Client: The target is MLP-like protein 34 from Morus notabilis, perhaps only one domain of it.

Target sequence: MRSLKGEVVLNLPAEKAWEMYRNDQIMSKIKPEMLAHAEYIQGDGSPGSLRLLKLGPEVNNYVKESTEKIERVESGTSVTYRVVGGDLRRMYDPYRVTFTFTPLQGKENSTCIAEWKAEYEVLNPATPPPEKARDAALGFLKWFDKFEPLSY

Starting binder: MSEEERRELAEEAETLFKLYLLASADPRRGLPAFMEGVLGVPREDPERYRLALRLFERYAREAEEHDRRWAGR

Modelled complex:
Amino acid sequence: MRSLKGEVVLNLPAEKAWEMYRNDQIMSKIKPEMLAHAEYIQGDGSPGSLRLLKLGPEVNNYVKESTEKIERVESGTSVTYRVVGGDLRRMYDPYRVTFTFTPLQGKENSTCIAEWKAEYEVLNPATPPPEKARDAALGFLKWFDKFEPLSY
Amino acid sequence: MSEEERRELAEEAETLFKLYLLASADPRRGLPAFMEGVLGVPREDPERYRLALRLFERYAREAEEHDRRWAGR
């Protein structure tokens, strides 16, 4: 089992980042140019649920979608999912991602650390580590800092 | 190489190079291994190797232009 990880500092509380990440309405509105649609197509986000992500045109127009099966949830803190469909499934299997949102000690009301960790096997030894997937995920999360709620 | 063989290589290469460009932070460094191991085009087949290289450069250039179009928007 191989692993790859990365992290980014977010200028909002961990609990808020968690709520935004878990809410399909919010996720679909943060930066549509990167993530056009997020939807729990089966279940409510608990373990066993399926979540469909459709990528937006800014994040490489050659990758269209990903289907995630939720495997673990530590409410308020972390979620682990396995990619079970979509383009990345052609390169990696298994491919499990854990997102973790941790309050920054001393700045809990304003700041958190978001961590992306993948545990994976490649379908071919020449398949590269999923470095751009990591970078895209962290780059998208950074847009959480700029989210302005829409009432409609 | 026959027209059918060229077309089949181009179709497979389009799918696999687009995914490779998505995954790799330094796609040029790993390209020879990806071509041989994943695409099945070794250096010992120079006609197919050169065609695959031209296709890679096209898709890489298209991806770069696409990213620039969205930069700062």
């Amino acid at each position: 089992m191989r692993s790859l990880k990365g992290e980014v500092v977010l200028n909002l509380p961990a609990e808020k980042a968690w709520e935004m990440y878990r809410n399909d309405q919010i996720m679909s509105k943060i930066k549509p140019e990167m993530l056009a649609h997020a939807e729990y197509i089966q279940g409510d986000g608990s373990p066993g649920s399926l979540r469909l992500l459709k990528l937006g045109p800014e994040v490489n127009n050659y990758v269209k979608e990903s289907t995630e099966k939720i495997e673990r949830v530590e409410s308020g803190t972390s979620v682990t999912y396995r990619v079970v469909g979509g383009d990345l499934r052609r390169m990696y299997d298994p491919y499990r991602v854990t997102f973790t949102f941790t309050p920054l000690q001393g700045k809990e009301n304003s700041t958190c650390i978001a961590e992306w960790k993948a545990e994976y096997e490649v379908l071919n030894p020449a398949t590269p580590p999923p470095e751009k997937a990591r970078d895209a995920a962290l780059g998208f999360l950074k847009w959480f800092d700029k989210f302005e709620p829409l009432s409609y | 190489m026959s027209e059918e063989e060229r077309r089949e290589l181009a179709e497979e290469a389009e799918t696999l190079f687009k995914l490779y460009l998505l995954a790799s932070a330094d796609p040029r460094r790993g390209l020879p291994a990806f071509m041989e191991g994943v695409l099945g085009v070794p250096r010992e087949d120079p006609e197919r190797y050169r065609l695959a290289l031209r296709l890679f450069e096209r898709y890489a250039r298209e991806a770069e232009e696409h990213d620039r179009r969205w930069a700062g928007r």

Nobody has measured binding here; every structure and effect discussed comes from a structure prediction model.

Client: The first candidate edits the starting design, our first parent, at two binder positions: Gly37Ile in helix 2 and Trp70Met in helix 3. Gly37's backbone hydrogen-bonds to the target's Asn124, and Trp70 rests against the target's Glu33, Pro57 and Glu58. What happens?

Consultant: The pair is predicted to impair binding, so the parent stays. The model gives no trustworthy placement for either new residue. Ile37 adds bulk where glycine has no side chain, which may be part of the problem, but the edits aren't separated.

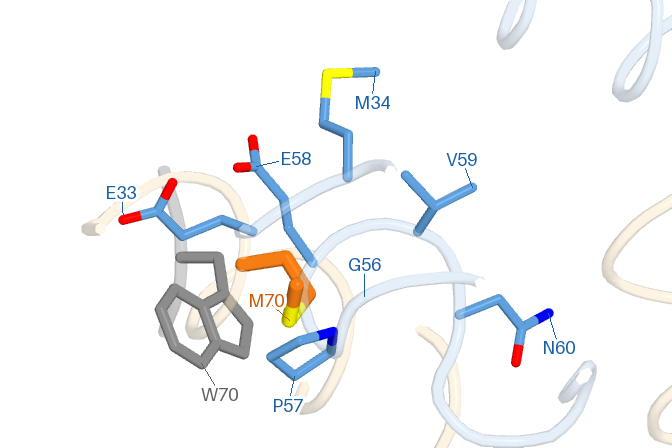
Trp70Met laid onto the parent's pose, near target residues Glu33, Pro57 and Glu58 (old side chain gray, new one orange, target blue). In every panel, a dashed line is a polar contact in that particular model; a bond that most other predictions lack is treated as absent in the text.

Client: Next is a single edit, Leu19Tyr, in the binder's helix 1. Leu19 lies against the target's Asp87, Arg90 and Met91. How does tyrosine do?

Consultant: Predicted affinity is lower, and the parent is kept. Tyr19's contacts can't be read reliably. Tyrosine is larger than leucine and carries a polar hydroxyl, so it may fit this spot poorly.

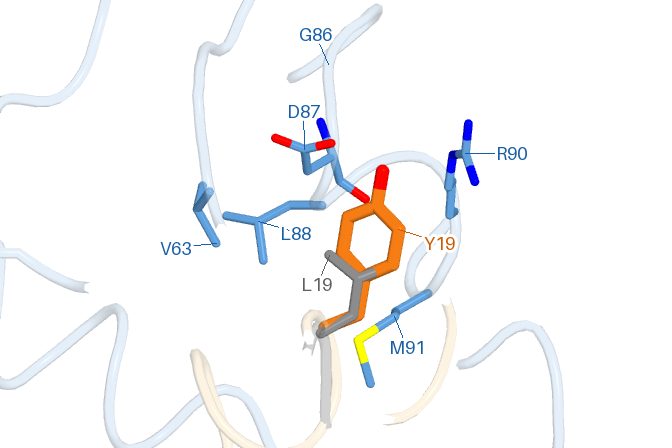
Leu19Tyr laid onto the parent's pose, near target residues Asp87, Arg90 and Met91.

Client: Another candidate combines Val38Thr in helix 2 with Trp70Leu in helix 3. Val38 touches the target's Asn124 and Ala126; Trp70 covers Glu33, Pro57 and Glu58. Does the pair help?

Consultant: No, it is predicted to bind worse than the parent, which remains in place. Neither new side chain is positioned with confidence. Leu70 lacks tryptophan's broad aromatic surface, a plausible cost, though Thr38 could share the blame.

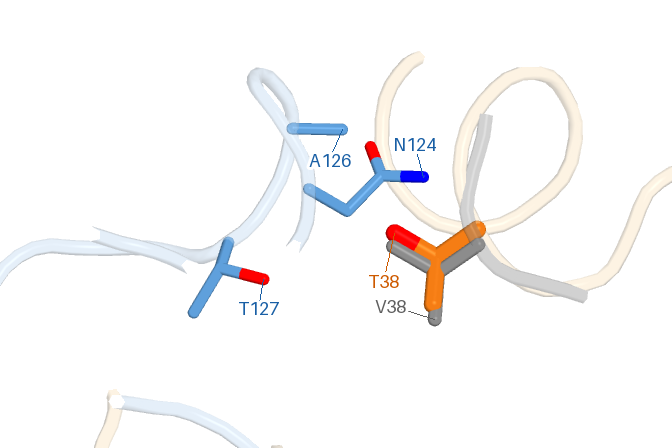
Val38Thr laid onto the parent's pose, near target residues Asn124, Ala126 and Thr127.

Client: What about Ala23Arg in helix 1 with His66Gln in helix 3? Ala23 pairs backbone to backbone with the target's Glu131 and Lys132. His66's side chain hydrogen-bonds to the backbone of the target's Pro57 and sits against Asn61.

Consultant: This candidate is predicted to impair binding, and the parent is unchanged. The new contacts are unresolved. Arg23 is much bulkier than alanine and may crowd the close backbone pairing, but the effect of Gln66 can't be told apart.

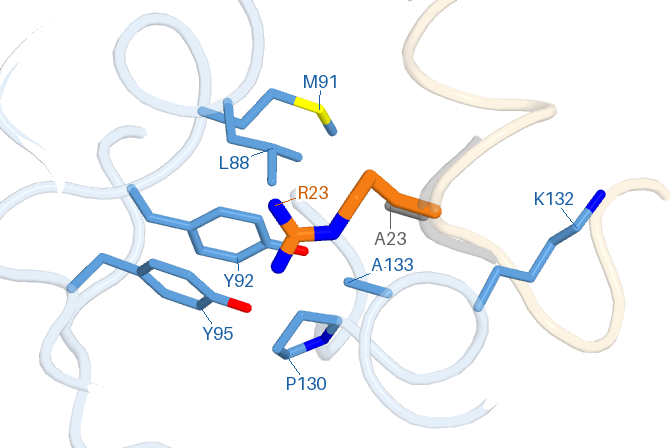
Ala23Arg laid onto the parent's pose, near target residues Tyr92, Pro130 and Lys132.

Client: The following candidate has Leu21Val in helix 1 and Ala25Leu in the loop after it. Leu21's backbone hydrogen-bonds to the target's Lys132. Ala25's backbone bonds to the target's Glu131, and the residue also rests on it.

Consultant: Predicted affinity drops, so the parent carries on. No dependable contacts emerge for Val21 or Leu25. The larger side chain at 25 may be unwelcome so close to the target, though that is only an inference from a paired edit.

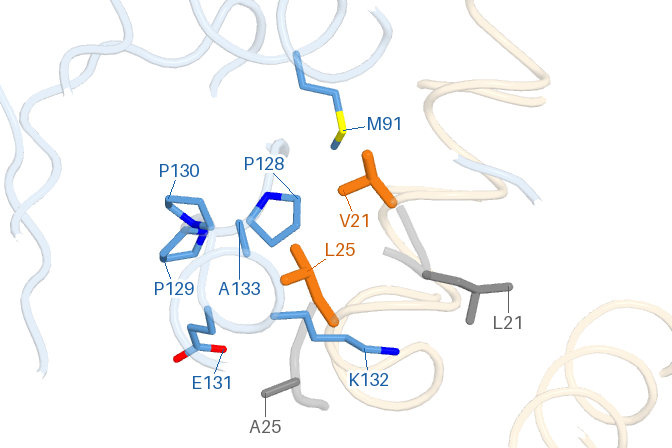
Ala25Leu and Leu21Val laid onto the parent's pose, near target residues Pro130, Glu131 and Lys132.

Client: Now Lys18Leu in helix 1 and Glu62Asp in helix 3. Binder Lys18 lies along the target's Tyr62, and binder Glu62 only grazes that same tyrosine. Is this better?

Consultant: It is predicted to bind worse, and the parent holds. The model is unsure where either replacement goes. The contacts don't explain the loss or show which edit causes it.

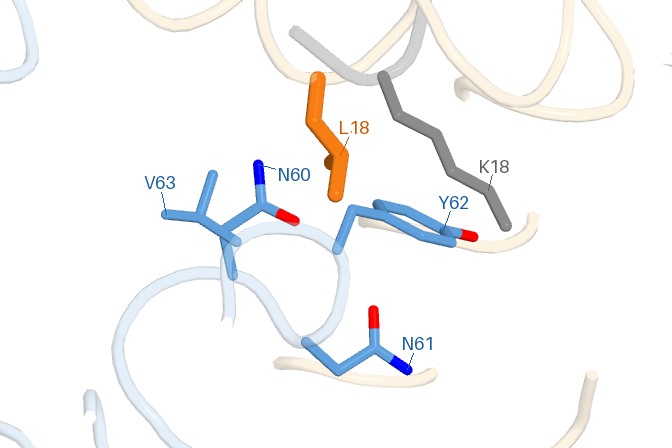
Lys18Leu laid onto the parent's pose, near target residues Asn61, Tyr62 and Val63.

Client: Position 19 comes up again, alone, as Leu19Gln. The parent's leucine still meets the target's Asp87, Arg90 and Met91. Does a polar side chain suit it?

Consultant: Apparently not: the edit is predicted to impair binding, and the parent stays. Gln19's own contacts are uncertain. Glutamine gives up leucine's greasy character, which probably matters beside Met91.

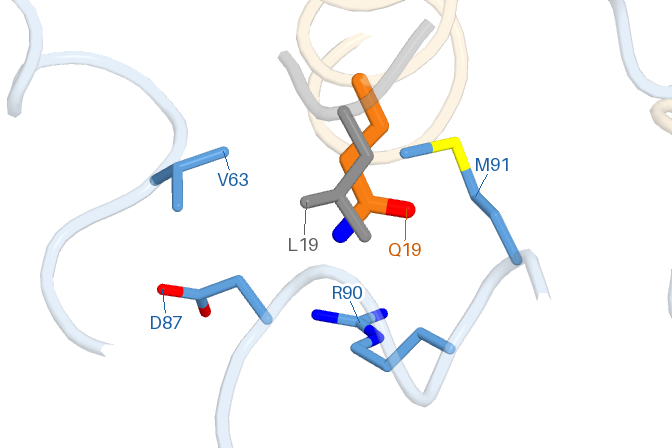
Leu19Gln near target residues Asp87, Arg90 and Met91.

Client: This candidate pairs Ala23Trp in helix 1 with Trp70Met in helix 3. Ala23 contributes its backbone pairing with the target's Glu131 and Lys132, while Trp70 sits on Glu33, Pro57 and Glu58. What is the prediction?

Consultant: Predicted affinity is lower than the parent's, so neither edit is carried forward. Both new residues lack a reliable placement. Trp23 is far larger than alanine, so crowding is again a reasonable suspicion; Met70 may contribute too.

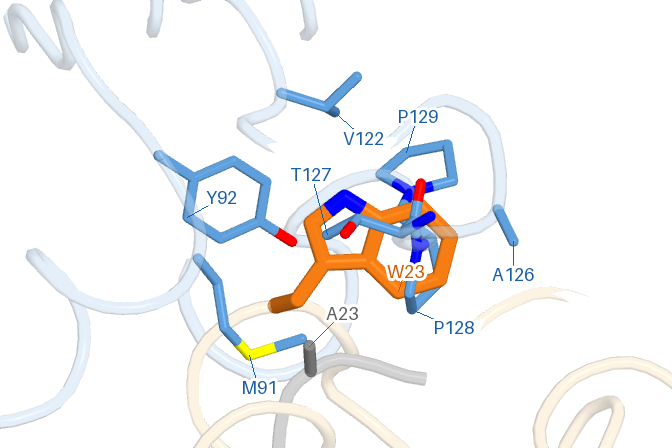
Ala23Trp laid onto the parent's pose, near target residues Tyr92, Ala126 and Pro128.

Client: Consider Thr15Val in helix 1 with Ser24Arg in the loop. Thr15 touches the target's Arg90, and Ser24 touches the target's Pro128. How does the pair fare?

Consultant: It is predicted to bind worse, leaving the parent as it was. Its contacts at both positions remain unclear. Arg24 puts a long, charged side chain where a small serine sat, which may be poorly tolerated, but Val15 can't be excluded as the cause.

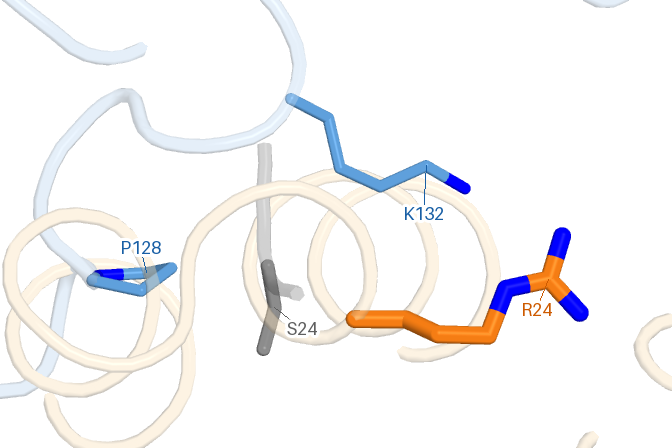
Ser24Arg laid onto the parent's pose, near target residues Pro128 and Lys132.

Client: Three edits come together here: Leu21Ile in helix 1, Phe34Leu in helix 2 and Glu62Arg in helix 3. Leu21 offers its backbone bond to the target's Lys132. Phe34 lightly meets the target's Met91, Ala126 and Pro128, and binder Glu62 lightly meets the target's Tyr62.

Consultant: The trio is predicted to impair binding, and the starting design is still the parent. None of the new contacts is dependable. With such light side-chain contacts beforehand, the interface doesn't explain the loss.

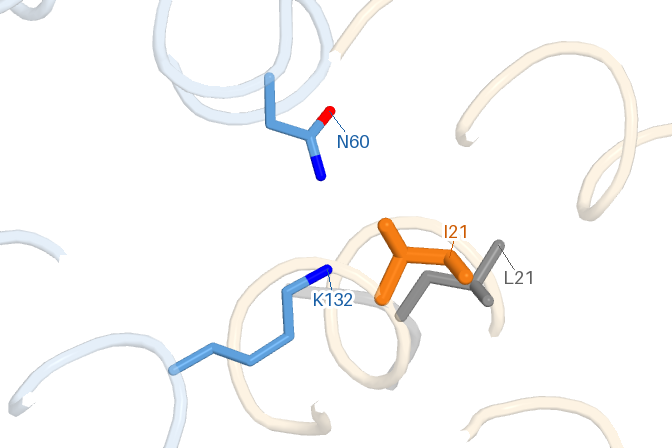
Leu21Ile laid onto the parent's pose, near target residues Asn60 and Lys132.

Client: Next, Val38Tyr in helix 2 with Trp70Phe in helix 3. Val38 touches the target's Asn124 and Ala126; Trp70 touches Glu33, Pro57 and Glu58. Is either aromatic edit useful?

Consultant: Together they are predicted to improve binding, and this candidate becomes the new parent. Tyr38 now reaches the target's Met91, Asn124 and Thr127, with a hydrogen bond to Thr127. Phe70 keeps Pro57 and Glu58 but not Glu33. Elsewhere, His66 gains a hydrogen bond to the target's Asn61, while Ala25 loses its backbone bond to Glu131. Tyrosine's size and hydroxyl likely help, though the pair isn't separated.

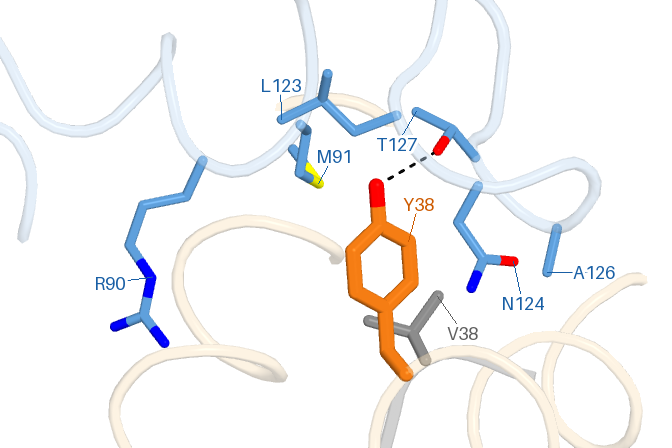
Val38Tyr near target residues Met91, Asn124 and Thr127.

Client: On that parent, a single edit: Leu22Phe in helix 1. Leu22 rests on the target's Val63. What does phenylalanine change?

Consultant: It is predicted to bind far better, and it becomes the parent. Phe22 meets the target's Tyr62, Val63, Leu88 and Ala133, and His66 gains a hydrogen bond to the backbone of Glu58. The larger aromatic side chain probably fills this mostly greasy area better, and here the edit stands alone.

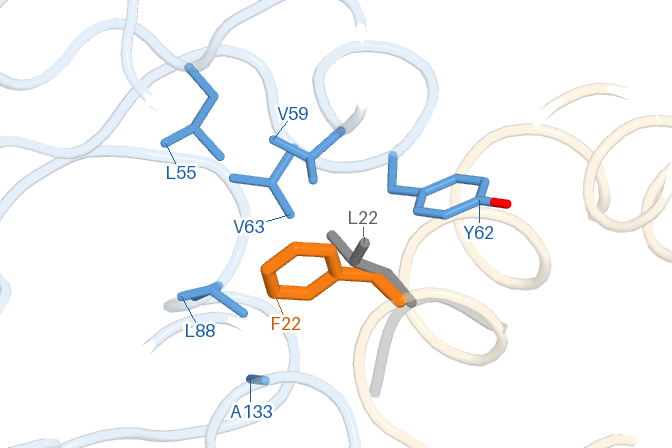
Leu22Phe near target residues Tyr62, Val63, Leu88 and Ala133.

Client: Now Lys18Asp in helix 1 and Asp67Phe in helix 3. Lys18 has slight contact with the target's Asn61 and Tyr62, and Asp67 forms a salt bridge with the target's Lys132.

Consultant: Predicted affinity is far lower, so the Phe22 design remains the parent. Neither new residue is confidently placed. Phenylalanine can't supply the negative charge that pairs with Lys132, a likely cost, though Asp18 may also do harm.

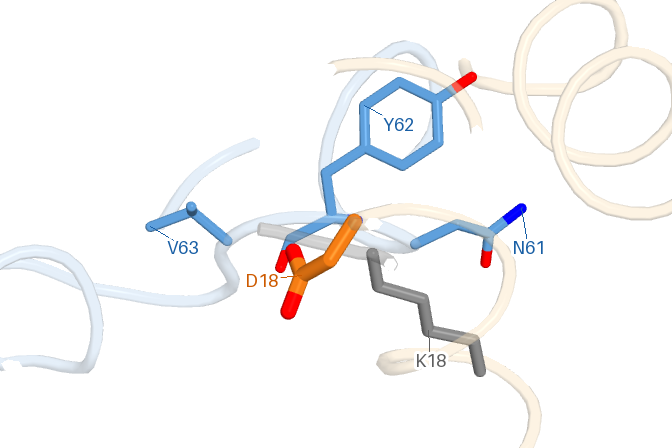
Lys18Asp laid onto the parent's pose, near target residues Asn61, Tyr62 and Val63.

Client: The next candidate carries Thr15Ser and Ala23Val in helix 1, plus Ala25Gly in the loop. Thr15 touches the target's Arg90. Ala23 touches Tyr92 and keeps its backbone pairing with Glu131 and Lys132. Ala25 rests on Glu131.

Consultant: The three are predicted to improve binding, and the candidate becomes the parent. Ser15 hydrogen-bonds to Arg90; Val23 adds Pro130 while keeping Tyr92 and the backbone pairing; Gly25 has only faint contact with Glu131 and Lys132. Binder Leu16 gains Arg90, while Phe22 loses Leu88. Val23's modest extra greasy surface may help, but no single edit can claim the gain.

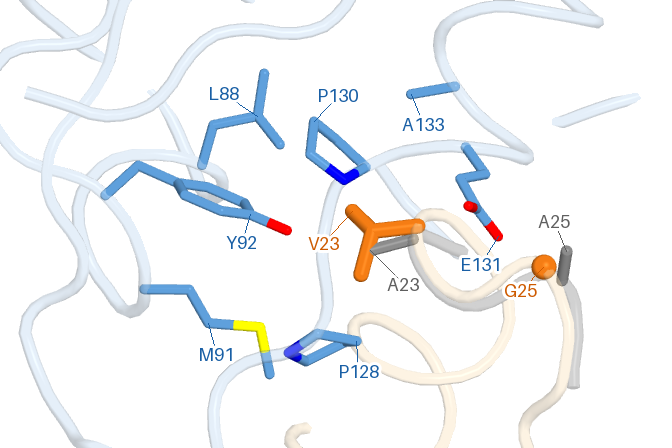
Ala23Val and Ala25Gly near target residues Tyr92, Pro130 and Glu131.

Client: What if helix 1 takes Phe22Ile and Val23Ala together? Phe22 now touches the target's Leu55, Tyr62 and Val63. Val23 touches Tyr92 and Pro130 and pairs through its backbone with Glu131 and Lys132.

Consultant: That is predicted to bind far worse, and the parent stays. Ile22 touches Asn60, Tyr62, Val63 and Leu88, but not Leu55. Ala23 keeps Tyr92 and the backbone pairing but loses Pro130. His66 gains contact with Asn61, while Leu16 loses Arg90 and Ala63 loses Tyr62. Losing the aromatic ring at 22 is a likely factor, with Ala23 possibly adding to it.

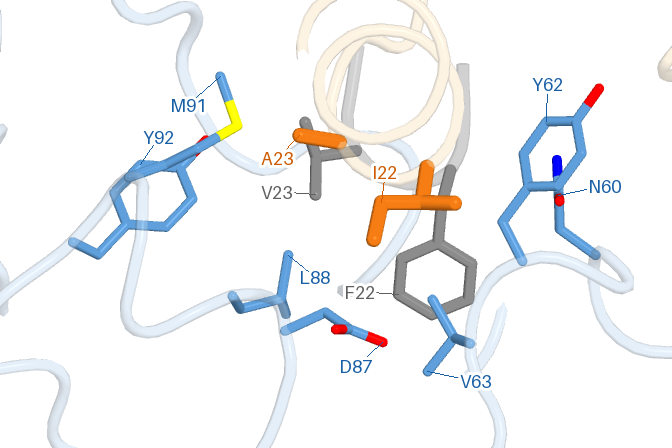
Val23Ala and Phe22Ile near target residues Tyr62, Val63, Leu88 and Tyr92.

Client: And Lys18Arg in helix 1, Gly25Ala in the loop and Tyr38Val in helix 2? Lys18 lies on the target's Tyr62, Gly25 lightly meets Glu131 and Lys132, and Tyr38 touches Met91, Asn124, Ala126 and Thr127, with a hydrogen bond to Thr127.

Consultant: The trio is predicted to impair binding, so the parent is retained. Arg18 still touches Tyr62, and Ala25 rests on Glu131. Val38 keeps Asn124 and Ala126 but loses Met91 and Thr127, including the hydrogen bond. Phe22 regains Leu88, while Leu16 loses Arg90. The smaller, nonpolar Val38 is a plausible cause, not an isolated one.

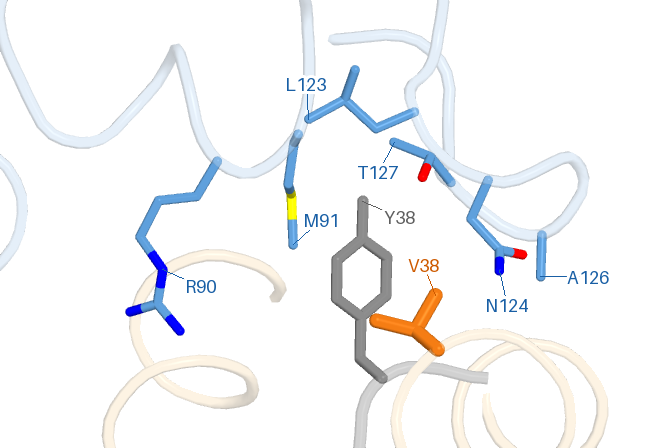
Tyr38Val near target residues Met91, Asn124, Ala126 and Thr127.

Client: Which design comes out on top?

Consultant: The parent carrying Thr15Ser, Leu22Phe, Ala23Val, Ala25Gly, Val38Tyr and Trp70Phe. It is predicted to bind far better than the starting design, with a confidently modelled interface.

Best design: MSEEERRELAEEAESLFKLYLFVSGDPRRGLPAFMEGYLGVPREDPERYRLALRLFERYAREAEEHDRRFAGR

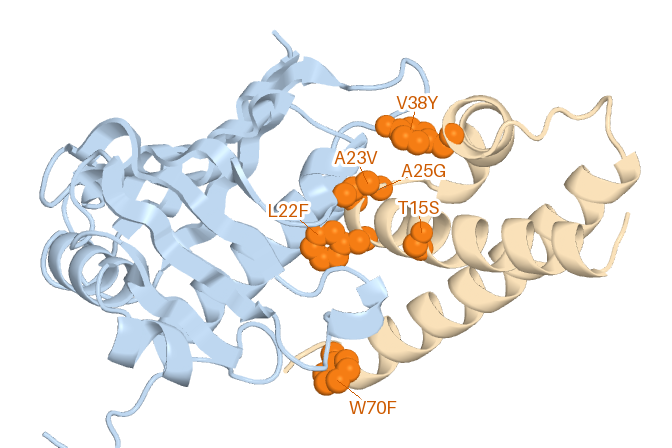
The whole final complex, with the target pale blue, the binder pale orange and the side chains that differ from the start as orange spheres.

Client: So what does this target want from a binder?

Consultant: The predictions favor a greasy helix 1 flanked by a few polar contacts. The clearest lessons come from single edits: phenylalanine at 22, against the target's Tyr62 and Val63, and leucine at 19, where both tyrosine and glutamine do worse.

Other lessons are less certain because edits came together. Position 38 seems to want tyrosine, reaching Met91 and Thr127; threonine and valine appear only in losing combinations. Position 70 seems to want an aromatic ring near Glu58, since methionine and leucine never appear in a winning one. At 23, valine looks suitable, while arginine and tryptophan may be too bulky beside the backbone pairing with Glu131 and Lys132. Serine at 15, near Arg90, and glycine at 25 belong to the best design, but their separate value is unknown.

The predictions also favor keeping Lys18 near Tyr62, since leucine, aspartate and arginine all sit in losing combinations, and keeping Asp67, whose negative charge matches Lys132. Leu21 and Gly37 hold backbone bonds and are best left alone. What to avoid is polarity at 19, a smaller side chain at 22, and, more tentatively, bulk at 23, 24, 25 or 37.